# Designing an antibody Fv against a Microvirus nonstructural protein

Target, a nonstructural protein from Microvirus sp.: MIYNVYVVYDKVAEEAGPPFTAVNDAVAQRMFAQMNIPLSLRSEYDLVRVAFYDSKDMLLSPDSPYCLTQKGKEDSDE

Starting heavy and light chains, each numbered sequentially: VH: EVQLVESGGGLVQPGGSLRLSCAASGFTFSYNSMSWVRQAPGKGLEWVSVILPDGDIYYADSVKGRFTISRHNSKNTLYLQMNSLRAEDTAVYYCARGDSSLDVWGQGTTVTVSS VL: DIVMTQSPSFLSASVGDRVTITCRASQGITKFLAWYQQKPGKAPKLLIYAASKLQSGVPSRFSGSGSGTEFTLTISSLQPEDFATYYCQQSYSGGGITFGQGTKLEIK

Modelled complex:
Amino acid sequence: MIYNVYVVYDKVAEEAGPPFTAVNDAVAQRMFAQMNIPLSLRSEYDLVRVAFYDSKDMLLSPDSPYCLTQKGKEDSDE
Amino acid sequence: EVQLVESGGGLVQPGGSLRLSCAASGFTFSYNSMSWVRQAPGKGLEWVSVILPDGDIYYADSVKGRFTISRHNSKNTLYLQMNSLRAEDTAVYYCARGDSSLDVWGQGTTVTVSS
Amino acid sequence: DIVMTQSPSFLSASVGDRVTITCRASQGITKFLAWYQQKPGKAPKLLIYAASKLQSGVPSRFSGSGSGTEFTLTISSLQPEDFATYYCQQSYSGGGITFGQGTKLEIK
């Protein structure tokens, strides 16, 4: 199956944290929402998909970094 | 060596349907996100849809409910089913590799929706 | 949707000139911005991704800069093959992509 690979990018530090996996973007967004980041600092971070991982072939394919962080909770409510 | 070749464009009346195909070669198709992008005559680029390796799909608001993106990994082929076509869907349709930056593009196929 | 606005819409320049094209986003997009070149009758070609990263096979006279809401594409010494239309494109809005309206670069 495909697992996607994500990072949390710190806009102030200009560097991403360690990668983590999720089965799709929706699960990664839920994991990001559950992270222990103070609400006042949330806008300083981007959730970014960076690769696709095929667990059957044990092969990693790079993705052009794709930002999932959005006003998206607000944009989805619009 | 990396190639995308679109086909299936043509003339269709408003309300009609058309299915576009994109044949991919020179890379592992199943590991890559694939997008459709269109360009109306004399106009700029408009993203249409993307399908990810995990099967997730996203559409532009202008085509939601009318267009369906799909892929057949063993045939290295991307599809766009276009239903309830309107004059404003008239464009060159490009197949492209990616979901953020689009690094490989086909030559495009022309769809004309006219009475 | 995130609206991408390019300036100028048209630009006339001579071979050897330094050319700068600006793209403004309607909200902050960090550095999730790409630049494309399109010649008449041809598909677009990716030049720059992640605001400043040069795509493989693209000449080093092309460069990109910016973050947040304002971005630039610079051609340091214009060549005859660089006369084309240029588009910026954001990939910040989660499943959605928008392009700028384009900048046509013409020979003077």

Every structure and binding effect described here is computed, not measured.

## Heavy Y58H, light T30M and S93G

Problem: What happens when three hydroxyl-bearing side chains are replaced?

Solution: Predicted affinity falls, and the starting design remains the template. There, heavy Y58 hydrogen-bonds to target D25 and light T30 to target D46, while light S93 grazes target Q70. The mutant has no reliable pose to compare.

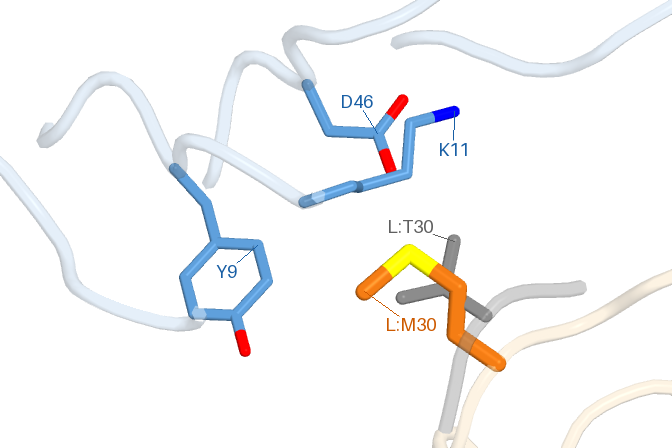
Light T30M near target Y9, K11 and D46, with the old side chain gray, the new orange and the target blue. Each close-up shows one of several predicted models, with close polar atoms joined by dashes; the text follows the consensus of the predictions, so the two can differ.

## Heavy G98K, light Y92W and S93G

Problem: How do a lysine in CDR-H3 and a larger ring beside a glycine in CDR-L3 fare?

Solution: Predicted affinity rises, making this the template. The pose shifts. Where glycine made no steady contact, heavy K98 forms a salt bridge with target D63 and hydrogen-bonds to S64. Light W92 trades tyrosine's contacts with target D46 for packing against V48 and P65, and hydrogen-bonds to Q70 and the C67 backbone. Light G93 only grazes the target. Complementary charge and broader packing may both help.

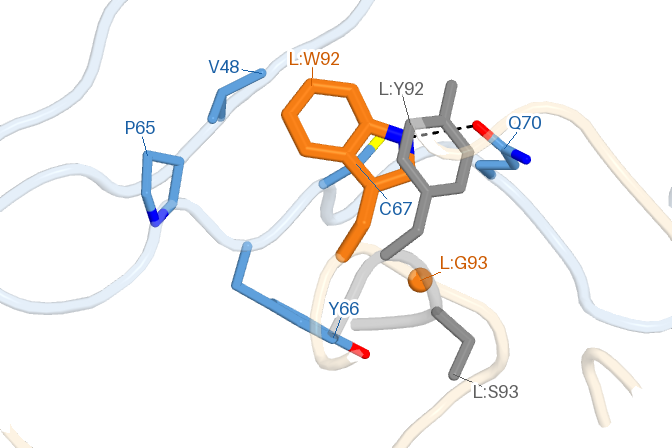
Light Y92W and S93G near target V48, P65 and C67, with the old binder overlaid on the new pose.

## Heavy D56P, light G28R and W92G

Problem: What do proline, arginine and glycine do in these three loops?

Solution: The predicted effect is strongly negative, with no dependable pose. Heavy D56P removes a like charge near target D25, but light W92G deletes the ring lying against target V48, P65 and C67, a plausible cost.

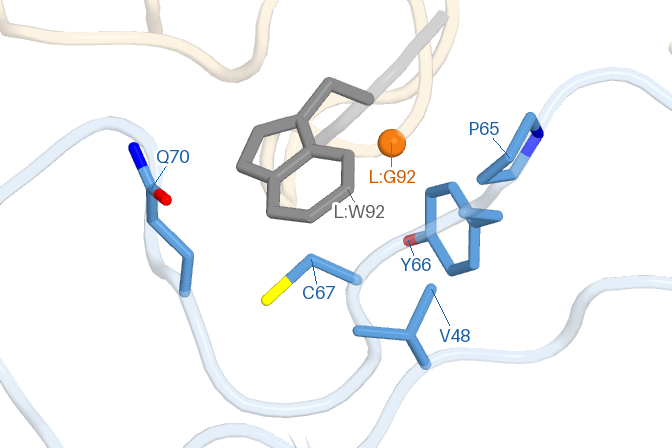
Light W92G overlaid on the template's pose, near target V48, P65 and C67.

## Heavy K98Y and D99I, light G95W

Problem: Do bulky, hydrophobic side chains suit the CDR3 loops?

Solution: This mutant scores far below the template and cannot be placed with confidence. Heavy Y98 cannot form a salt bridge with target D63. Heavy D99 and light G95 meet target S64 and Y66, respectively, through their backbones, where added bulk might interfere.

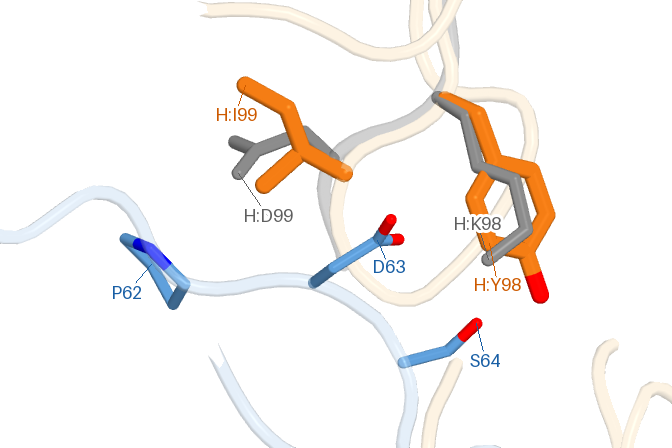
Heavy K98Y and D99I overlaid on the template's pose, near target P62, D63 and S64.

## Heavy L52I and K98L, light W92Y

Problem: What follows from two aliphatic replacements and a return to tyrosine?

Solution: Predicted affinity holds about level, so the template stays. Heavy I52 keeps target F52 but loses R49. Heavy L98 packs against target D63 and S64, perhaps offsetting the lost salt bridge. Light Y92 preserves tryptophan's packing and backbone bond.

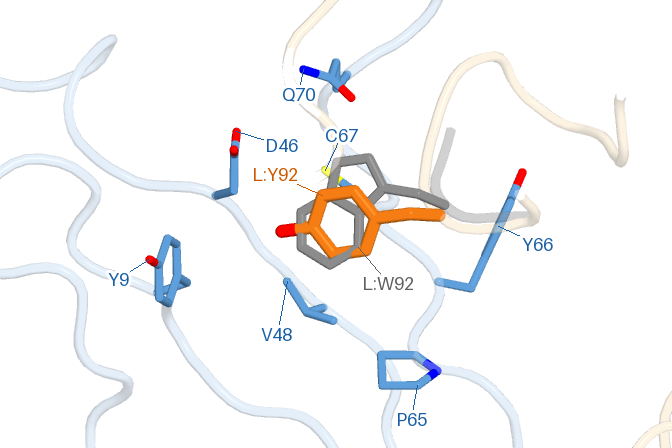
Light W92Y near target V48, P65, C67 and Q70.

## Heavy Y31I

Problem: How does a branched side chain compare with a ring in CDR-H1?

Solution: Predicted affinity is higher, and the change is kept. Tyrosine lies against target D54 and L59 and hydrogen-bonds to D57. Isoleucine gives up that bond but adds packing with target F52, Y53 and S61. Its compact, nonpolar shape seems to fit these strand residues better.

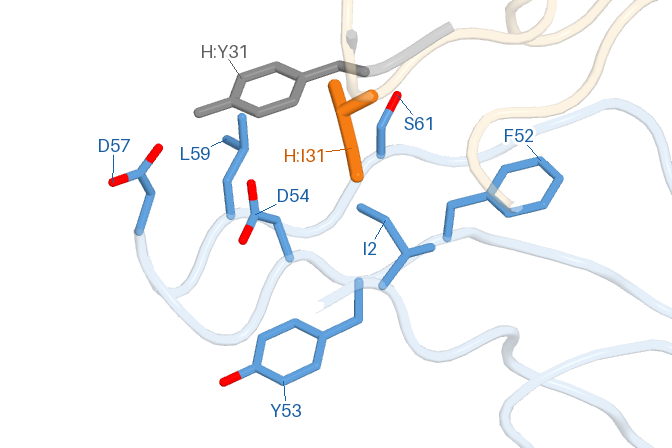
Heavy Y31I near target F52, Y53, D54, D57, L59 and S61.

## Light S91D, W92Y and G95T

Problem: What comes of reworking CDR-L3 with more polar residues?

Solution: Predicted affinity falls sharply, and no trustworthy pose emerges. Light S91 hydrogen-bonds to target S64 in the template, so aspartate there could bring negative charge near the acidic D63. Any of the three changes may be responsible.

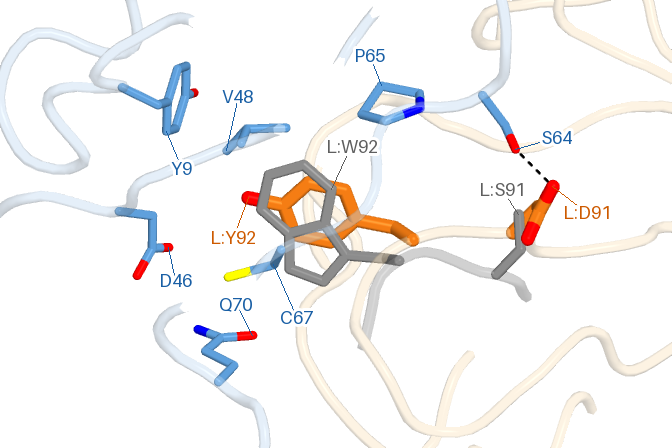
Light W92Y and S91D near target V48, S64, P65 and C67.

## Heavy P53W and D99N, light F32N

Problem: What does one added ring do alongside two asparagines?

Solution: The mutant scores well below the template, and its pose is uncertain. Heavy P53 normally rests against target F52, and light F32 against target P65. A much larger residue and a polar one, respectively, could disturb those nonpolar contacts.

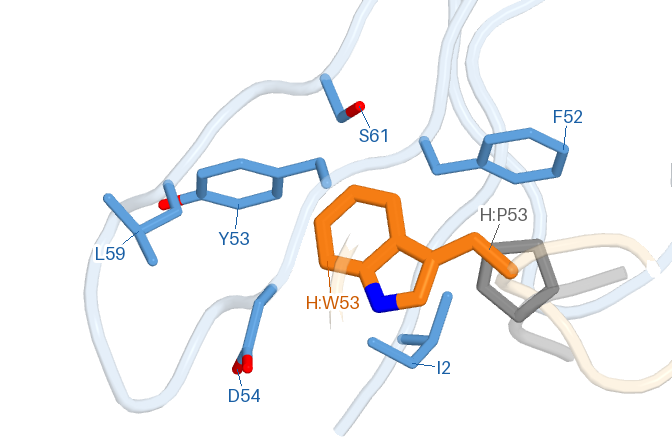
Heavy P53W near target I2, F52 and Y53.

## Heavy S33N, light F32N and G93I

Problem: How does light F32N behave with different partners?

Solution: Predicted affinity is much lower. Heavy N33 keeps serine's bond to target D63 and adds packing with F52, while light I93 reaches target Q70 and K71. Light N32 exchanges packing on target P65 for a bond to its backbone. Losing the ring may matter, but the contacts leave the large drop unexplained.

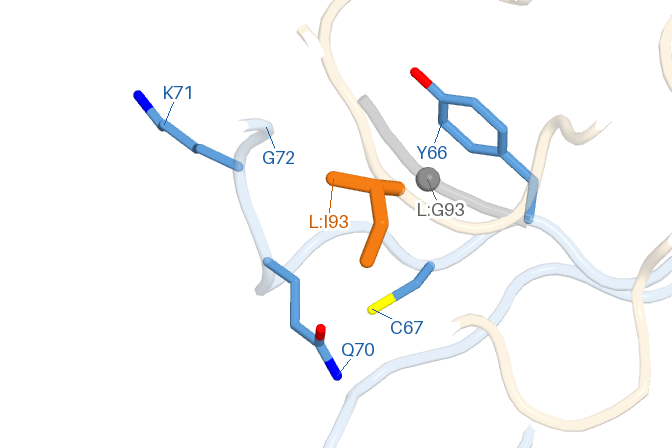
Light G93I near target Q70 and K71.

## Heavy Y58H and S100V, light T30M

Problem: How do two changes from the first mutant fare alongside a valine in CDR-H3?

Solution: The predicted effect is positive, and all three enter the template. Light M30 packs against target Y9, which threonine only brushes in this pose. Heavy H58 loses the bond to target D25, and heavy V100, like serine, grazes target S64. Methionine's longer reach may help, though the first mutant suggests that context matters.

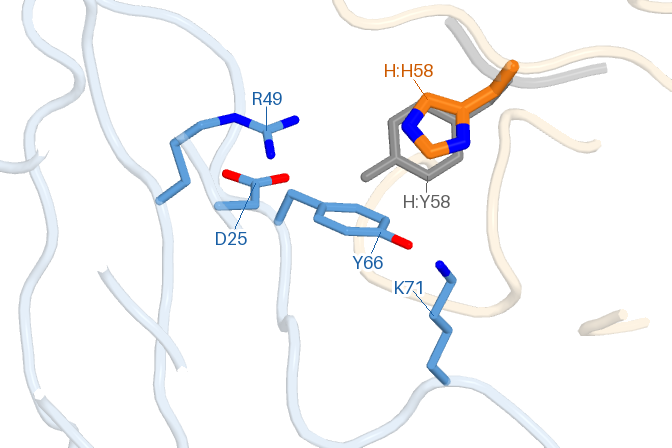
Heavy Y58H near target D25, R49 and Y66.

## Heavy I31N and D54N, light M30T

Problem: What do two amides and a restored threonine do?

Solution: Predicted affinity falls steeply. Heavy N31 loses isoleucine's broad packing and makes only a backbone bond to target S61. Heavy N54 leaves target N4 for I2, and light T30 hardly reaches target Y9. Lost nonpolar contact probably contributes.

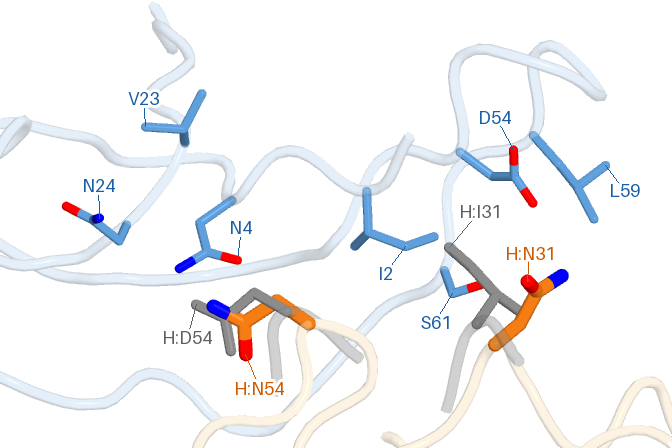
Heavy I31N and D54N near target I2, N4, L59 and S61.

## Light W92Y

Problem: What does this ring swap do by itself?

Solution: It scores far below the template. Tyrosine still packs against target P65 and C67, but loses V48 and the hydrogen bonds to Q70 and the C67 backbone. The larger indole appears to hold this patch more reliably. In the earlier mutant that scores level, tyrosine retains both V48 and the backbone bond.

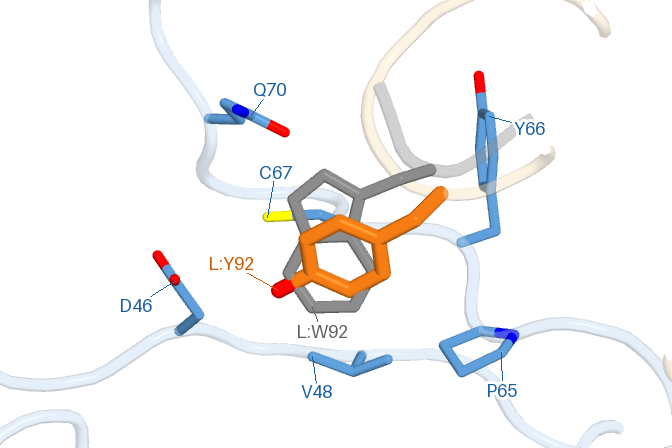
Light W92Y near target V48, P65, C67 and Q70.

## Heavy N32T, D54L and K98R

Problem: How do threonine, leucine and a different positive charge combine?

Solution: Predicted affinity is far lower. Heavy R98 keeps the salt bridge with target D63 but approaches target R49, which may repel it. Heavy T32 and L54 lose hydrogen bonds to target S61 and N4, respectively, and heavy I31 slips off target F52 and Y53.

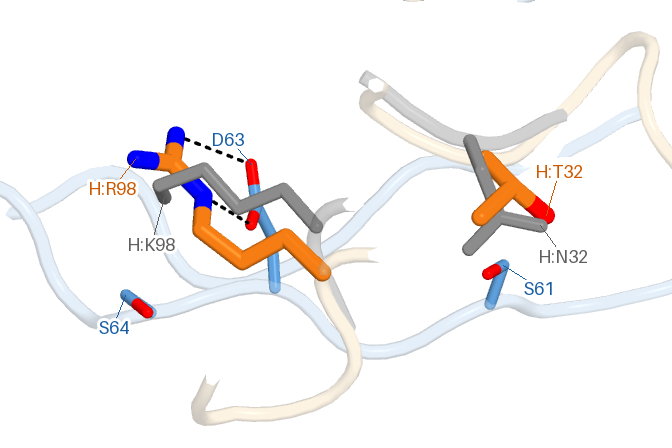
Heavy K98R and N32T near target S61, D63 and S64.

## Heavy T28L and S30N, light G95D

Problem: What do larger CDR-H1 residues and an acid in CDR-L3 bring?

Solution: The predicted effect is roughly neutral, leaving the template unchanged. Heavy L28 packs against target L59 as threonine does, and heavy N30 gains a hydrogen bond to target D54. Light D95 loses the backbone bond to target Y66, but light G94 picks one up.

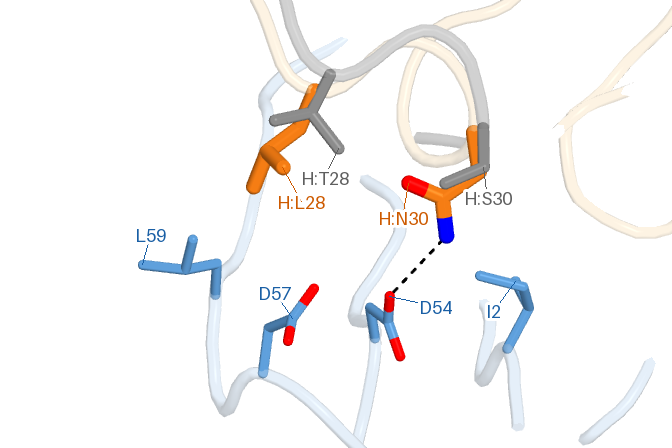
Heavy S30N and T28L near target D54 and L59.

## Heavy D54Y, light F32P and G96Q

Problem: How does the Fv respond to tyrosine in CDR-H2, proline in CDR-L1 and glutamine in CDR-L3?

Solution: Predicted affinity falls a long way, with no credible pose. The changes remove the aspartate bonded to target N4 and the ring against target P65, and enlarge a glycine beside target Y66. Their separate costs are unknown.

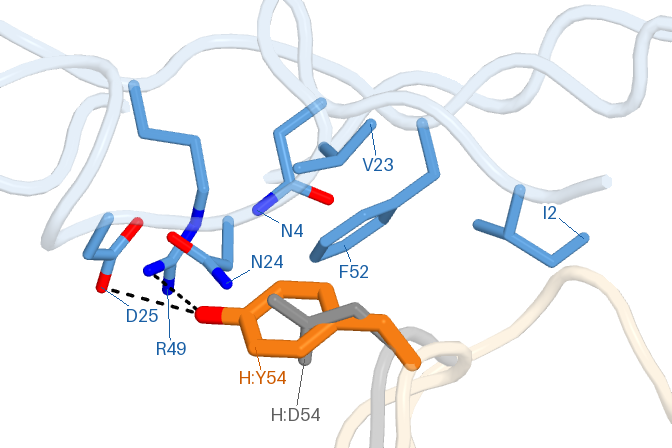
Heavy D54Y near target I2, N4 and F52.

## Light G93N

Problem: What does an amide add at this CDR-L3 position?

Solution: Predicted affinity barely moves, and the template keeps glycine, which only skims target Y66. Asparagine hydrogen-bonds to target Q70, perhaps merely replacing bonds to water.

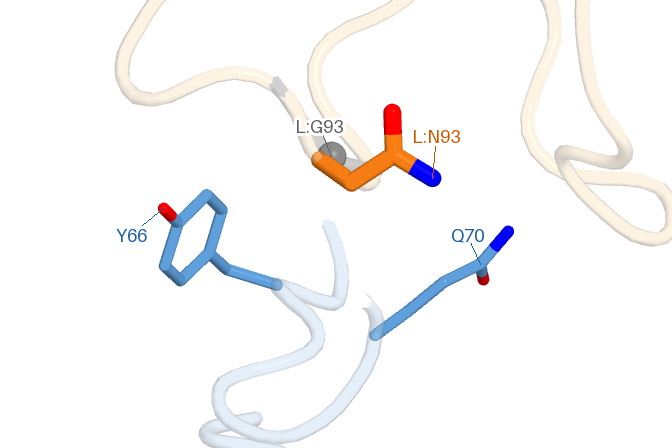
Light G93N near target Y66 and Q70.

## Heavy S33V and D56R, light G93L

Problem: What does a charge reversal do alongside two nonpolar changes?

Solution: Predicted affinity is lower. Heavy R56 removes the like charge near target D25 but only brushes D75 and E78. Heavy V33 trades a hydrogen bond to target D63 for packing with F52. Light L93 packs against target Q70, which loses its bonds to light G28 and W92. The lost bonds may outweigh the gains.

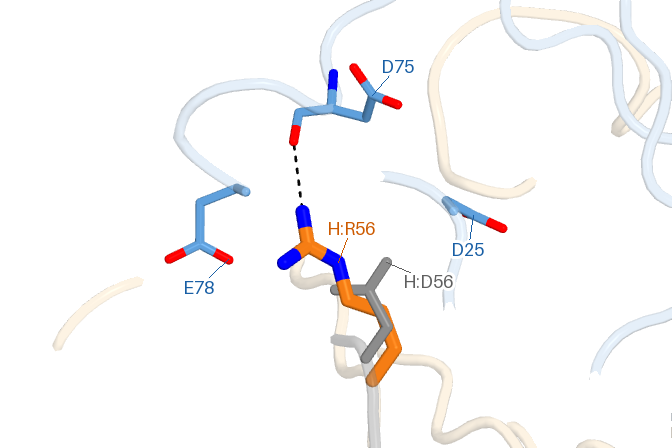
Heavy D56R near target D25, D75 and E78.

## Heavy N32K, L52Q and D99G

Problem: What results from one change in each heavy-chain CDR?

Solution: This mutant scores above the template and replaces it. Heavy K32 keeps the bond to target S61, while heavy Q52 retains packing with target F52 and adds a bond to R49. Heavy G99 gains a second backbone bond to target S64, and heavy V100 now engages target P62 and S64, although heavy K98 loses its S64 bond. Removing an acid near target D63 may help the loop settle, but no change is tested alone.

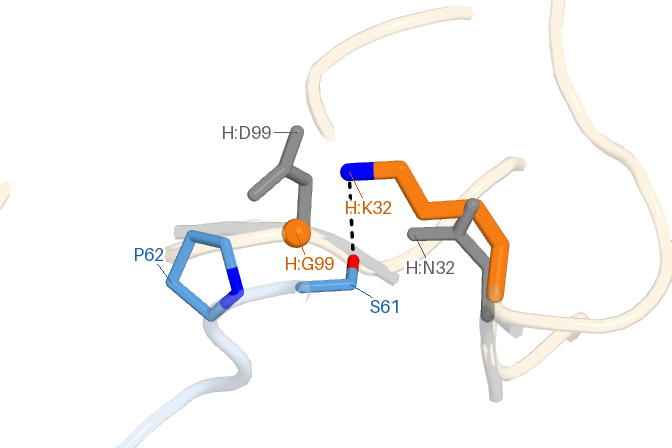
Heavy D99G and N32K near target S61 and P62.

## What this target wants from a binder

The best design is this last mutant, with a confidently modelled interface and predicted affinity far above the start: VH: EVQLVESGGGLVQPGGSLRLSCAASGFTFSIKSMSWVRQAPGKGLEWVSVIQPDGDIHYADSVKGRFTISRHNSKNTLYLQMNSLRAEDTAVYYCARKGVSLDVWGQGTTVTVSS VL: DIVMTQSPSFLSASVGDRVTITCRASQGIMKFLAWYQQKPGKAPKLLIYAASKLQSGVPSRFSGSGSGTEFTLTISSLQPEDFATYYCQQSWGGGGITFGQGTKLEIK

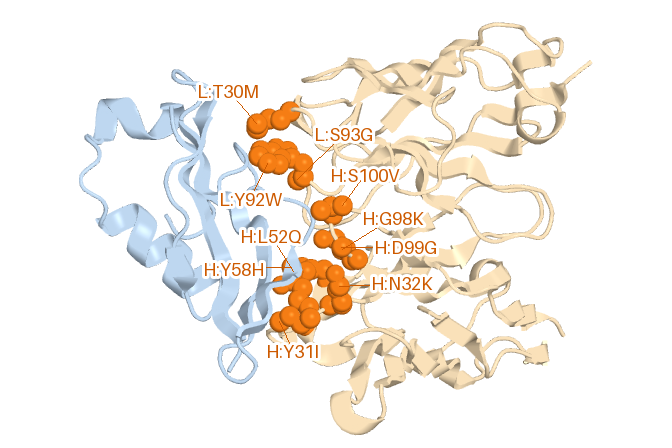
The final complex, with the target pale blue, the binder pale orange and changed side chains as orange spheres.

The predictions most clearly favor two packing residues, each tested alone: a branched, nonpolar isoleucine at heavy 31 against target F52, Y53 and L59, and tryptophan at light 92 against target V48, P65 and C67.

Support for the rest comes from combined changes. The predictions favor lysine at heavy 98 opposite target D63, and glycine and valine at heavy 99 and 100 along target P62 to S64. They favor hydrogen-bonding side chains at heavy 32, 33, 52 and 54, facing target S61, D63, R49 and N4, respectively. Nonpolar light M30 and F32 cover target Y9 and P65.

The predictions argue against shrinking light W92, replacing the light F32 ring, putting asparagine at heavy 31 or giving up heavy D54. An extra hydrogen bond, as at light 93, need not raise predicted affinity.